A lone phenylalanine sits in a loop amid the mostly polar side chains of this binding site. The target is a LuxR C-terminal-related transcriptional regulator from Dyadobacter, possibly just one domain of it, and the binder is an antibody Fv. Nothing here is measured: structures and binding effects alike are computed predictions.

Target sequence: MHLTKFPSFHSNAVIDGFSCLKPREWKILVLIVNDFTNSEIMNALNLKRRTILNLRNSIGDKLGLKDEHTLAIFASANRDVILFRYNLYRAKSGNQAIVLP

Starting binder: VH: EVQLQESGPSLVKPSQTLSLTCSVTGDSVSARSWSWIRKFPGNKLEYMGYINRIDYINYHPSLKSRISITRDTSKNQHYLQLSSVTTEDTATYYCANKGLEYWGEGTLVTVSA VL: DIVLTQSPATLSVTPGDSVSLSCRASQSVTGYLHWYQQKSHESPRLLIKYASYLQSGIPSRFSGSGSGTDFTLSINSVETEDFGMYFCQQSDTTPDTFGGGTKLEIK

Co-folded model of the target and the binder:
């Protein structure tokens, strides 16, 4: 793993990864950023555990992260950037705020 | 840098409510999710529950009817209340963040008639 | 609740020995398994998060491995300050649960 911190929100590399997230992947990421556990996310979205794990891996792949546990570390360290990019995503797509449980 | 310190009584009578305070320094109590853990005689650890960054709570099912975890951003503290205590609630109580990276020093609470 | 079974219950070693501590889960916790050290009269200290991620300030002689149900904490060349209790903990499924611990003592 490279020791360099993630670039700022104006970096094209990071911004491109966020642009690839699908709506359900954004829902998962927002819940992770707010410290919801896998079992809580399963209940909130009415999804199977395997589906949650697959979506976490997909998010990690799109953001250039090695595995799903790196996503948790990334989300904790980059909460403000992620929520900023989520608000841009909502404005661009016209989506409503995710209803949190 | 983040520091946690428990405070509260060391002796509580059965049927009373145990109330503990965790004072947080080095970070805002609103910036993290917070938890309480207890260690029974015999070295058994129990994750009692937590309050997340948006005040979502999750409690251990065996404590659900007796436990309350809350926070106060103006005092930079979070709290544990455990009602209707018995001698089986005698333990060392720790406050921590949800991910258990930071722990308080722990406070022994004895429940005795 | 997910039961975490640690073995052995007690492990007596001479400084310089290399050891492995086992933690087995009653069902898959994927990689949401964490390791703590607790010395007498101290608070627990996080060593390893997510099975294998060594925490800042923890000596490199500590390492972790495993996934699913079978996890190992390894200490390469035990030092005298390493003795104490070691606990595993899972955070995949609420409620979070801890193992019963392994006591590492100097022979």

Numbering runs sequentially along each chain and follows no antibody scheme. Binder residues are marked VH or VL, and unmarked residues belong to the target. Each mutant is built from and compared with the template, the best design so far.

## Mutant 1: VL 91

Q: In CDR-L3, VL Ser91 only grazes the target's Thr37. Which binds more tightly, the template or a mutant changing VL serine 91 to arginine?

A: The template, by prediction. The arginine finds no lasting partner. VL Thr30 gains hydrogen bonds, but VL Asp92 loses one to Asn38 and VL Thr94 one to Ser39, suggesting that the bulky side chain unsettles its loop.

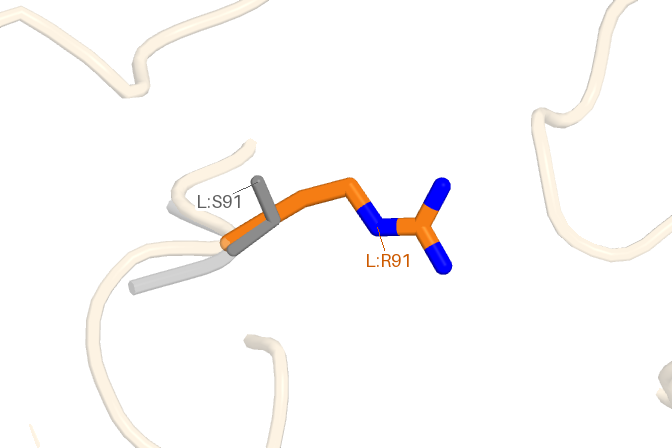
VL serine 91 to arginine, with old side chains gray, new ones orange and target residues blue in all close-ups, though none of the target is near enough to appear here. Dashes in these pictures mark polar contacts in a single prediction; the text follows the consensus of the predictions, so the two can differ.

## Mutant 2: VH 56

Q: VH Tyr56, in CDR-H2, rests against Phe36, Glu40 and Pro101. Is changing VH tyrosine 56 to tryptophan beneficial?

A: No, it is predicted to be inconsequential, and the template stays. Tryptophan gives up Glu40 but still covers Phe36 and Pro101, which apparently accept a larger ring without rewarding it.

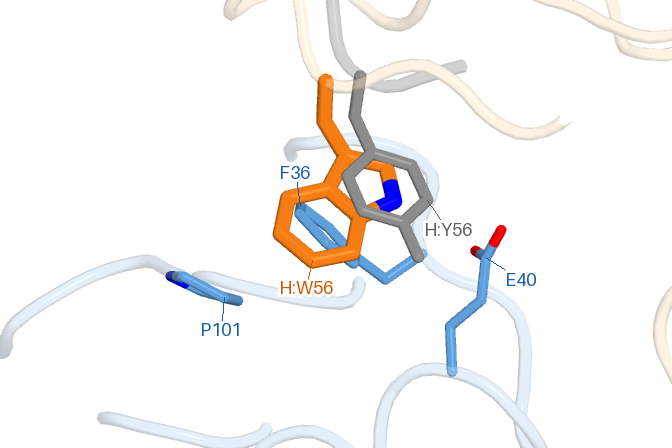
VH tyrosine 56 to tryptophan, with target Phe36, Glu40 and Pro101.

## Mutant 3: VH 56 and VL 29

Q: VH Tyr56 touches Phe36, Glu40 and Pro101, while VL Val29, in CDR-L1, has no regular target contact. What would you expect from VH tyrosine 56 to methionine plus VL valine 29 to isoleucine?

A: Expect weaker binding, so neither is kept. Methionine retains only Phe36, and isoleucine just brushes Arg49. A flexible chain may cover this patch less well than a flat ring, though either change could be responsible.

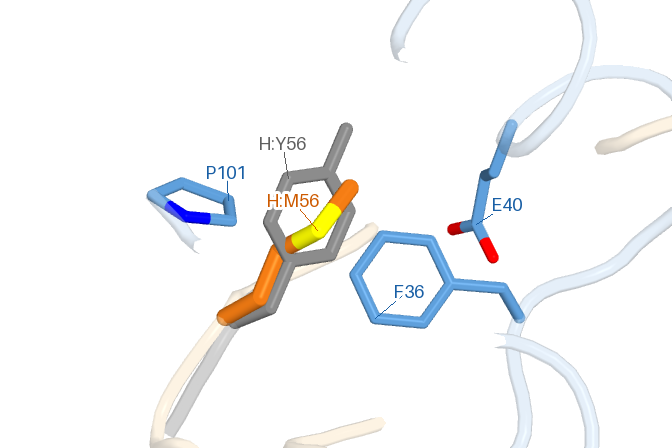
VH tyrosine 56 to methionine, with target Phe36, Glu40 and Pro101.

## Mutant 4: VL 92

Q: VL Asp92, in CDR-L3, hydrogen-bonds to Asn38 and forms a salt bridge with Arg49. Is binding gained or reduced with VL aspartate 92 to phenylalanine?

A: Reduced, in the prediction, and the aspartate stays. Phenylalanine lies against Arg49 and bonds to it through the backbone, but both original interactions vanish, as do VL Thr94's bonds to Ser39. A ring seems a poor substitute for a negative charge beside this arginine.

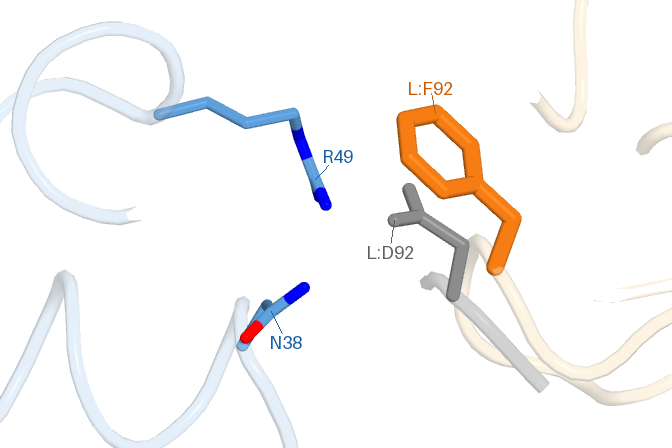
VL aspartate 92 to phenylalanine, with target Asn38 and Arg49.

## Mutant 5: VH 53 and VL 91

Q: VH Arg53, in CDR-H2, forms a salt bridge with Asp35 and presses against the like-charged Arg79; VL Ser91 skims Thr37. Which binds more tightly, the template or a mutant with VH arginine 53 to asparagine and VL serine 91 to arginine?

A: The template, by a wide predicted margin. Asparagine loses Asp35 and scarcely reaches Asn34 and Arg79, while VL Arg91 only skims Thr37. Asparagine may be too short, but the VL change is already unfavorable alone.

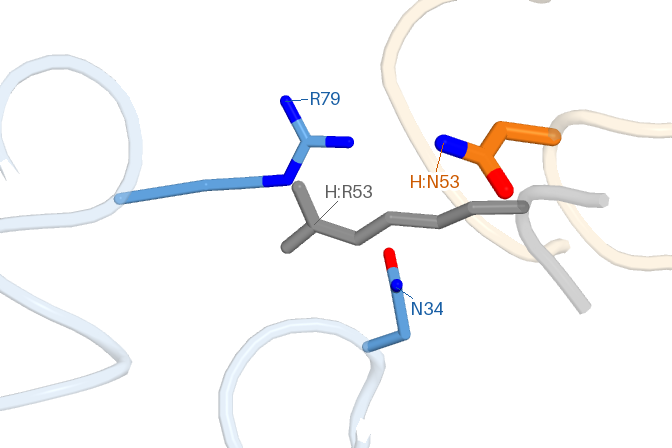
VH arginine 53 to asparagine, with target Asn34 and Arg79 and the old binder laid onto the new pose.

## Mutant 6: VH 50 and VH 53

Q: In CDR-H2, VH Tyr50 hydrogen-bonds to Glu40, and VH Arg53 contacts Asp35 and Arg79. Is it beneficial to combine VH tyrosine 50 to phenylalanine with VH arginine 53 to leucine?

A: No, the pair is predicted to be highly detrimental and is dropped. Phenylalanine merely leans on Glu40, leucine on Asn34, and VH Asn58 also loses its bond to Glu40. Depriving two target carboxylates of polar partners is probably costly, though the two effects cannot be separated.

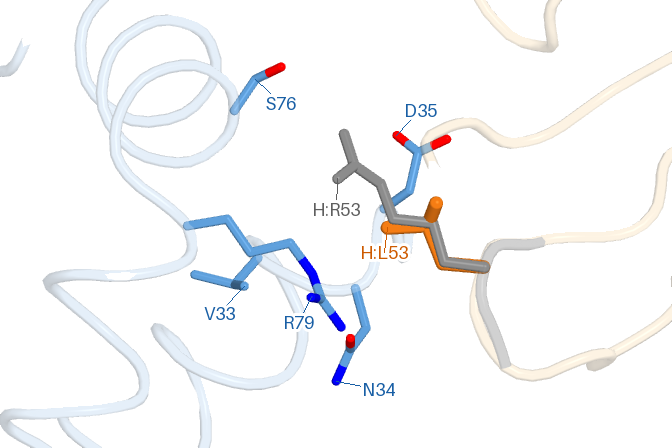
VH arginine 53 to leucine, with target Val33, Asn34, Asp35, Ser76 and Arg79.

## Mutant 7: VH 53

Q: VH Arg53 pairs with the negative Asp35 while lying against the positive Arg79. What would you expect from VH arginine 53 to glutamine?

A: Expect stronger binding; this mutant becomes the template. Glutamine hydrogen-bonds to Asp35 and still rests on Arg79, and VH Tyr56 gains a bond to Glu40. The neutral amide probably satisfies the aspartate without repelling the target's arginine.

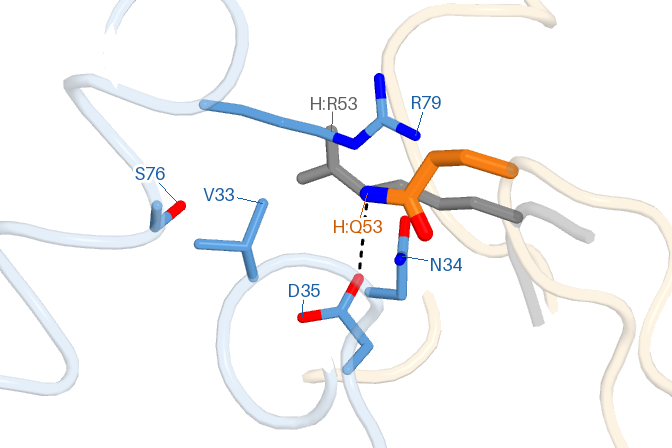
VH arginine 53 to glutamine, with target Val33, Asn34, Asp35, Ser76 and Arg79.

## Mutant 8: VL 32 and VL 93

Q: VL Tyr32, in CDR-L1, contacts Asn38 and His69 and hydrogen-bonds to Arg56. VL Thr93, in CDR-L3, touches Ser39 and bonds to Arg49. Is binding gained or reduced with VL tyrosine 32 to tryptophan plus VL threonine 93 to serine?

A: Predicted binding is reduced, and the template stands. Tryptophan lies against Arg56, His69 and Ala72 but leaves Asn38, while serine hardly reaches Ser39. Both original hydrogen bonds disappear, and a poorer fit at either position could explain the decline.

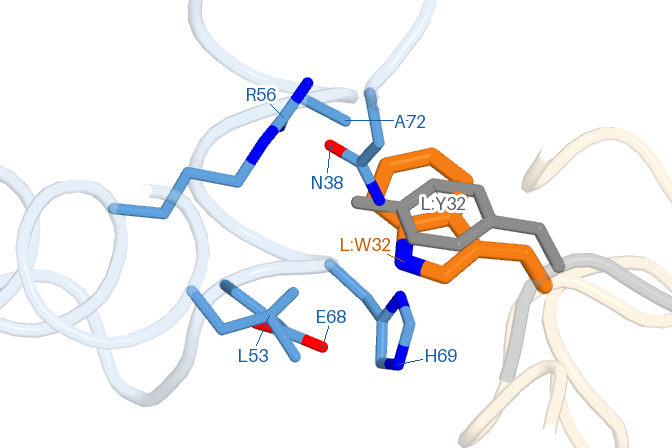
VL tyrosine 32 to tryptophan, with target Asn38, Leu53, Arg56, Glu68, His69 and Ala72.

## Mutant 9: VL 50 and VL 96

Q: VL Tyr50, in CDR-L2, covers His69 and Ala72, while VL Asp96, in CDR-L3, has no lasting target partner. Which binds more tightly, the template or a mutant with VL tyrosine 50 to aspartate and VL aspartate 96 to asparagine?

A: The template is predicted to. The new aspartate hydrogen-bonds to His69 but abandons Ala72, and the asparagine grazes Thr37. VL Tyr32 and VL Tyr53 slip off His69 and Ile73, respectively. Lost packing may outweigh the new bond, though neither change is isolated.

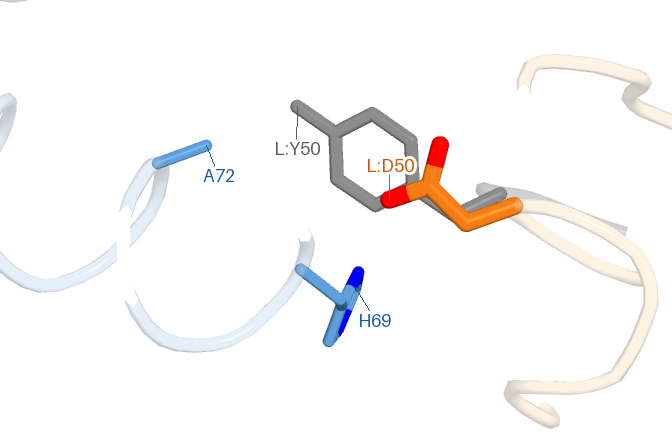
VL tyrosine 50 to aspartate, with target His69 and Ala72.

## Mutant 10: VH 56

Q: VH Tyr56 now hydrogen-bonds to Glu40 besides resting on it, Phe36 and Pro101. Is VH tyrosine 56 to phenylalanine beneficial?

A: No, computed binding is about the same, and tyrosine stays. Phenylalanine keeps the packing and loses only the hydrogen bond. Together with the tryptophan result, this suggests that the ring matters more than the hydroxyl.

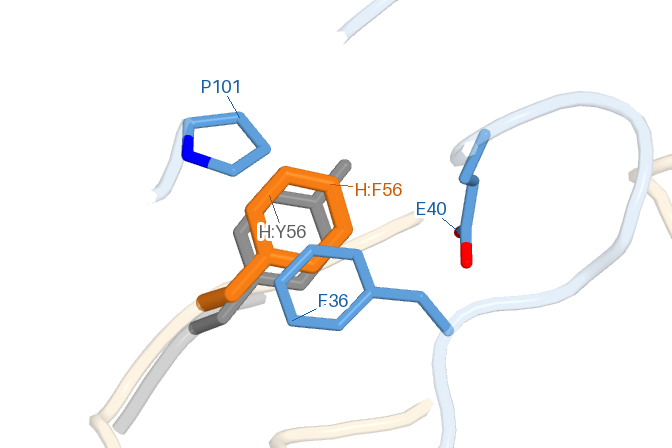
VH tyrosine 56 to phenylalanine, with target Phe36, Glu40 and Pro101.

## Mutant 11: VH 53 and VL 94

Q: VH Gln53 bonds to Asp35 and touches Arg79. VL Thr94, in CDR-L3, sits against Thr37 and Glu40 and hydrogen-bonds to Ser39. What would you expect from VH glutamine 53 to arginine plus VL threonine 94 to glutamate?

A: Weaker binding is expected, so both are discarded. Glutamate bonds to Thr37 and Ser39 but lies near Glu40, while arginine again crowds Arg79, now without a salt bridge to Asp35. Like-charge repulsion at either site is a plausible cause.

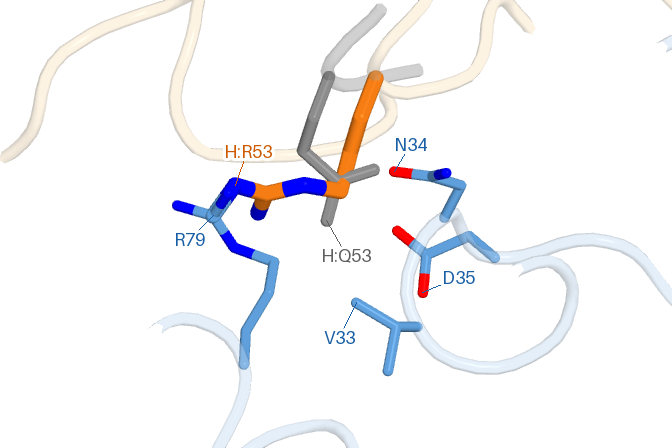
VH glutamine 53 to arginine, with target Val33, Asn34, Asp35 and Arg79.

## Mutant 12: VL 30

Q: VL Thr30, in CDR-L1, makes only glancing contact with Asn38 and Leu53. Is binding gained or reduced with VL threonine 30 to serine?

A: Gained, according to the prediction, making this the template. Serine hydrogen-bonds to Arg49, perhaps more easily without the methyl group. Threonine makes that bond in mutants 1 and 5 too, so the bond may not be the whole explanation.

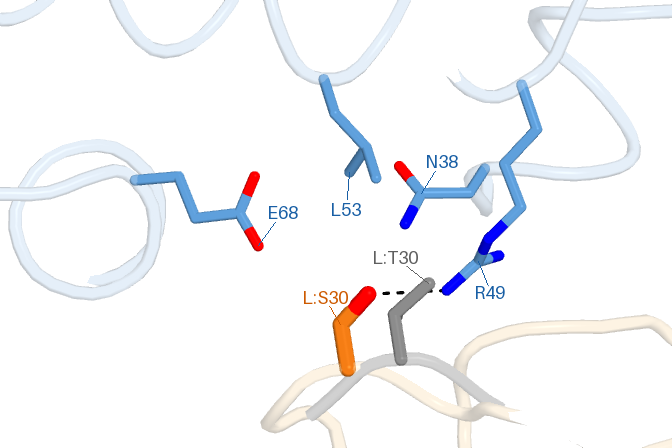
VL threonine 30 to serine, with target Asn38, Arg49, Leu53 and Glu68.

## Mutant 13: VH 50

Q: VH Tyr50 both lies against Glu40 and hydrogen-bonds to it. Which binds more tightly, the template or a mutant changing VH tyrosine 50 to asparagine?

A: The template, and the predicted gap is large. Asparagine hardly reaches Glu40, and a new salt bridge from VH Lys98 to that glutamate does not compensate. With mutant 6, this suggests that the position needs both tyrosine's length and its hydroxyl.

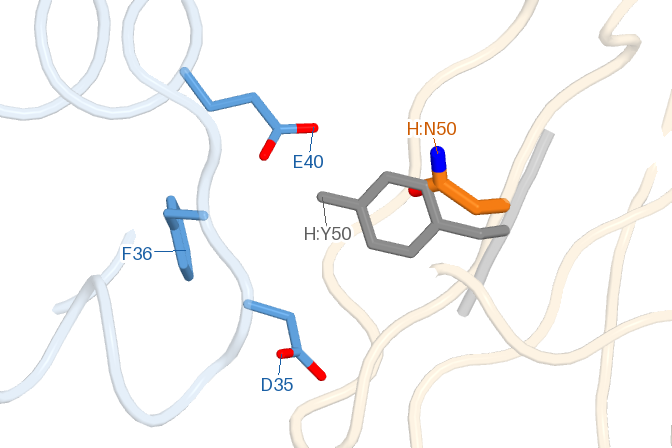
VH tyrosine 50 to asparagine, with target Asp35, Phe36 and Glu40.

## Mutant 14: VL 32 and VL 50

Q: VL Tyr32 touches Asn38 and His69 and bonds to Arg56, while VL Tyr50 covers His69, Ala72 and Ile73. Is VL tyrosine 32 to phenylalanine plus VL tyrosine 50 to histidine beneficial?

A: Yes, the pair is predicted to be beneficial and enters the template. Phenylalanine nestles against Asn38, Arg56 and Glu68. Histidine touches and hydrogen-bonds to His69, which also gains a contact from framework VL Lys49. Aspartate makes that bond too in mutant 9, so keeping a ring may matter, but neither change can claim the credit alone.

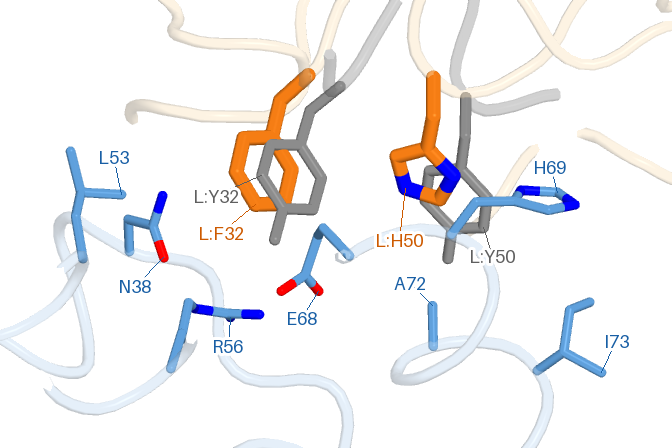
VL tyrosine 32 to phenylalanine and VL tyrosine 50 to histidine, with target Asn38, Leu53, Arg56, Glu68, His69, Ala72 and Ile73.

## Mutant 15: VL 94

Q: VL Thr94 fits against Thr37 and Glu40 and bonds to Ser39 through both side chain and backbone. What would you expect from VL threonine 94 to serine?

A: Expect weaker binding; threonine stays. Serine hydrogen-bonds to Thr37 and Glu40 but loses the packing on Thr37 and the side-chain bond to Ser39. Farther off, VL His50 loses its bond to His69. Threonine's methyl group may help hold the hydroxyl and loop in place.

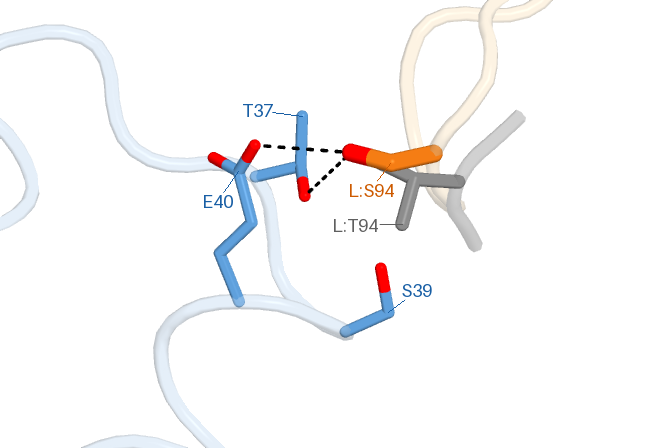
VL threonine 94 to serine, with target Thr37, Ser39 and Glu40.

## Mutant 16: VL 29 and VL 93

Q: VL Val29 brushes Arg49, and VL Thr93 rests on Ser39. Is binding gained or reduced with VL valine 29 to aspartate plus VL threonine 93 to histidine?

A: Greatly reduced, in the prediction, and neither is kept. The modelled complex is too uncertain for contacts to explain why. Position 29 often faces inward to support CDR-L1, where a charge could be disruptive, but that is conjecture.

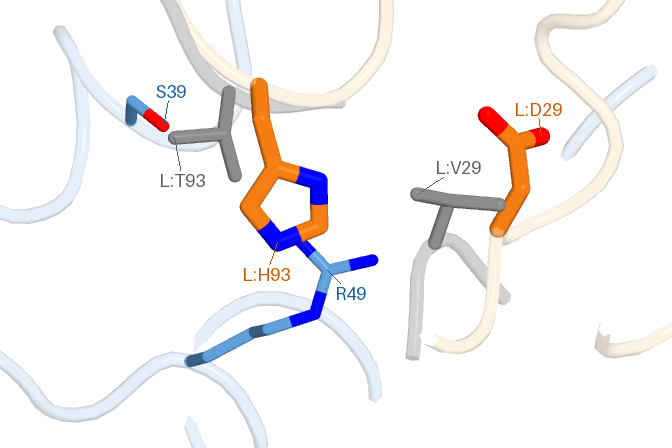
VL threonine 93 to histidine and VL valine 29 to aspartate, with target Ser39 and Arg49.

## The final design

The best design overall is mutant 14, carrying VH Gln53, VL Ser30, VL Phe32 and VL His50. It is predicted to bind far better than the starting binder, with a confidently modelled interface.

Final binder: VH: EVQLQESGPSLVKPSQTLSLTCSVTGDSVSARSWSWIRKFPGNKLEYMGYINQIDYINYHPSLKSRISITRDTSKNQHYLQLSSVTTEDTATYYCANKGLEYWGEGTLVTVSA VL: DIVLTQSPATLSVTPGDSVSLSCRASQSVSGFLHWYQQKSHESPRLLIKHASYLQSGIPSRFSGSGSGTDFTLSINSVETEDFGMYFCQQSDTTPDTFGGGTKLEIK

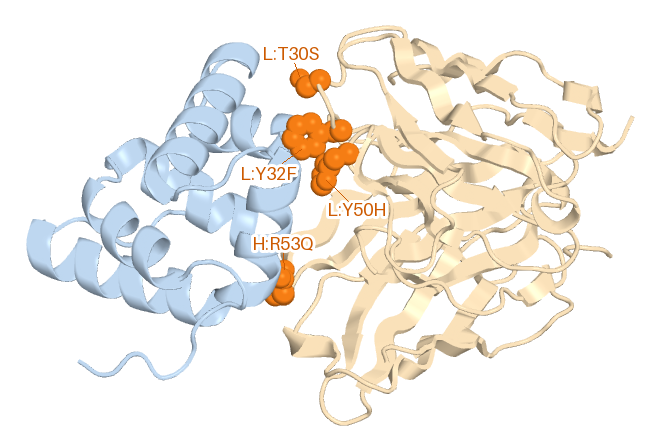
The whole final complex, with the target pale blue, the binder pale orange and side chains that differ from the start as orange spheres.

## What the target wants

The predictions favor polar partners for the target's Asp35 and Glu40. Tyrosine at VH 50 reaches Glu40, supported by VH Asn58. A long, neutral amide at VH 53 bonds to Asp35 beside Arg79, with VH Ser33 also serving that aspartate. Over Phe36 and Pro101, VH 56 does about equally well with tyrosine, phenylalanine or tryptophan.

On the VL side, they favor aspartate at 92 and serine at 30 for Arg49, and threonine at 94 for Thr37 and Ser39. Phenylalanine at 32 and histidine at 50, favored as a pair, meet the surface around Arg56, Glu68 and His69.

They argue against shortening VH Tyr50, placing a positive charge beside Arg79, putting arginine at VL 91, replacing VL Asp92 with a greasy ring, or trimming VL Thr94. Charges at VL 29 and VL 94 are also suspect, though each appears only alongside another change.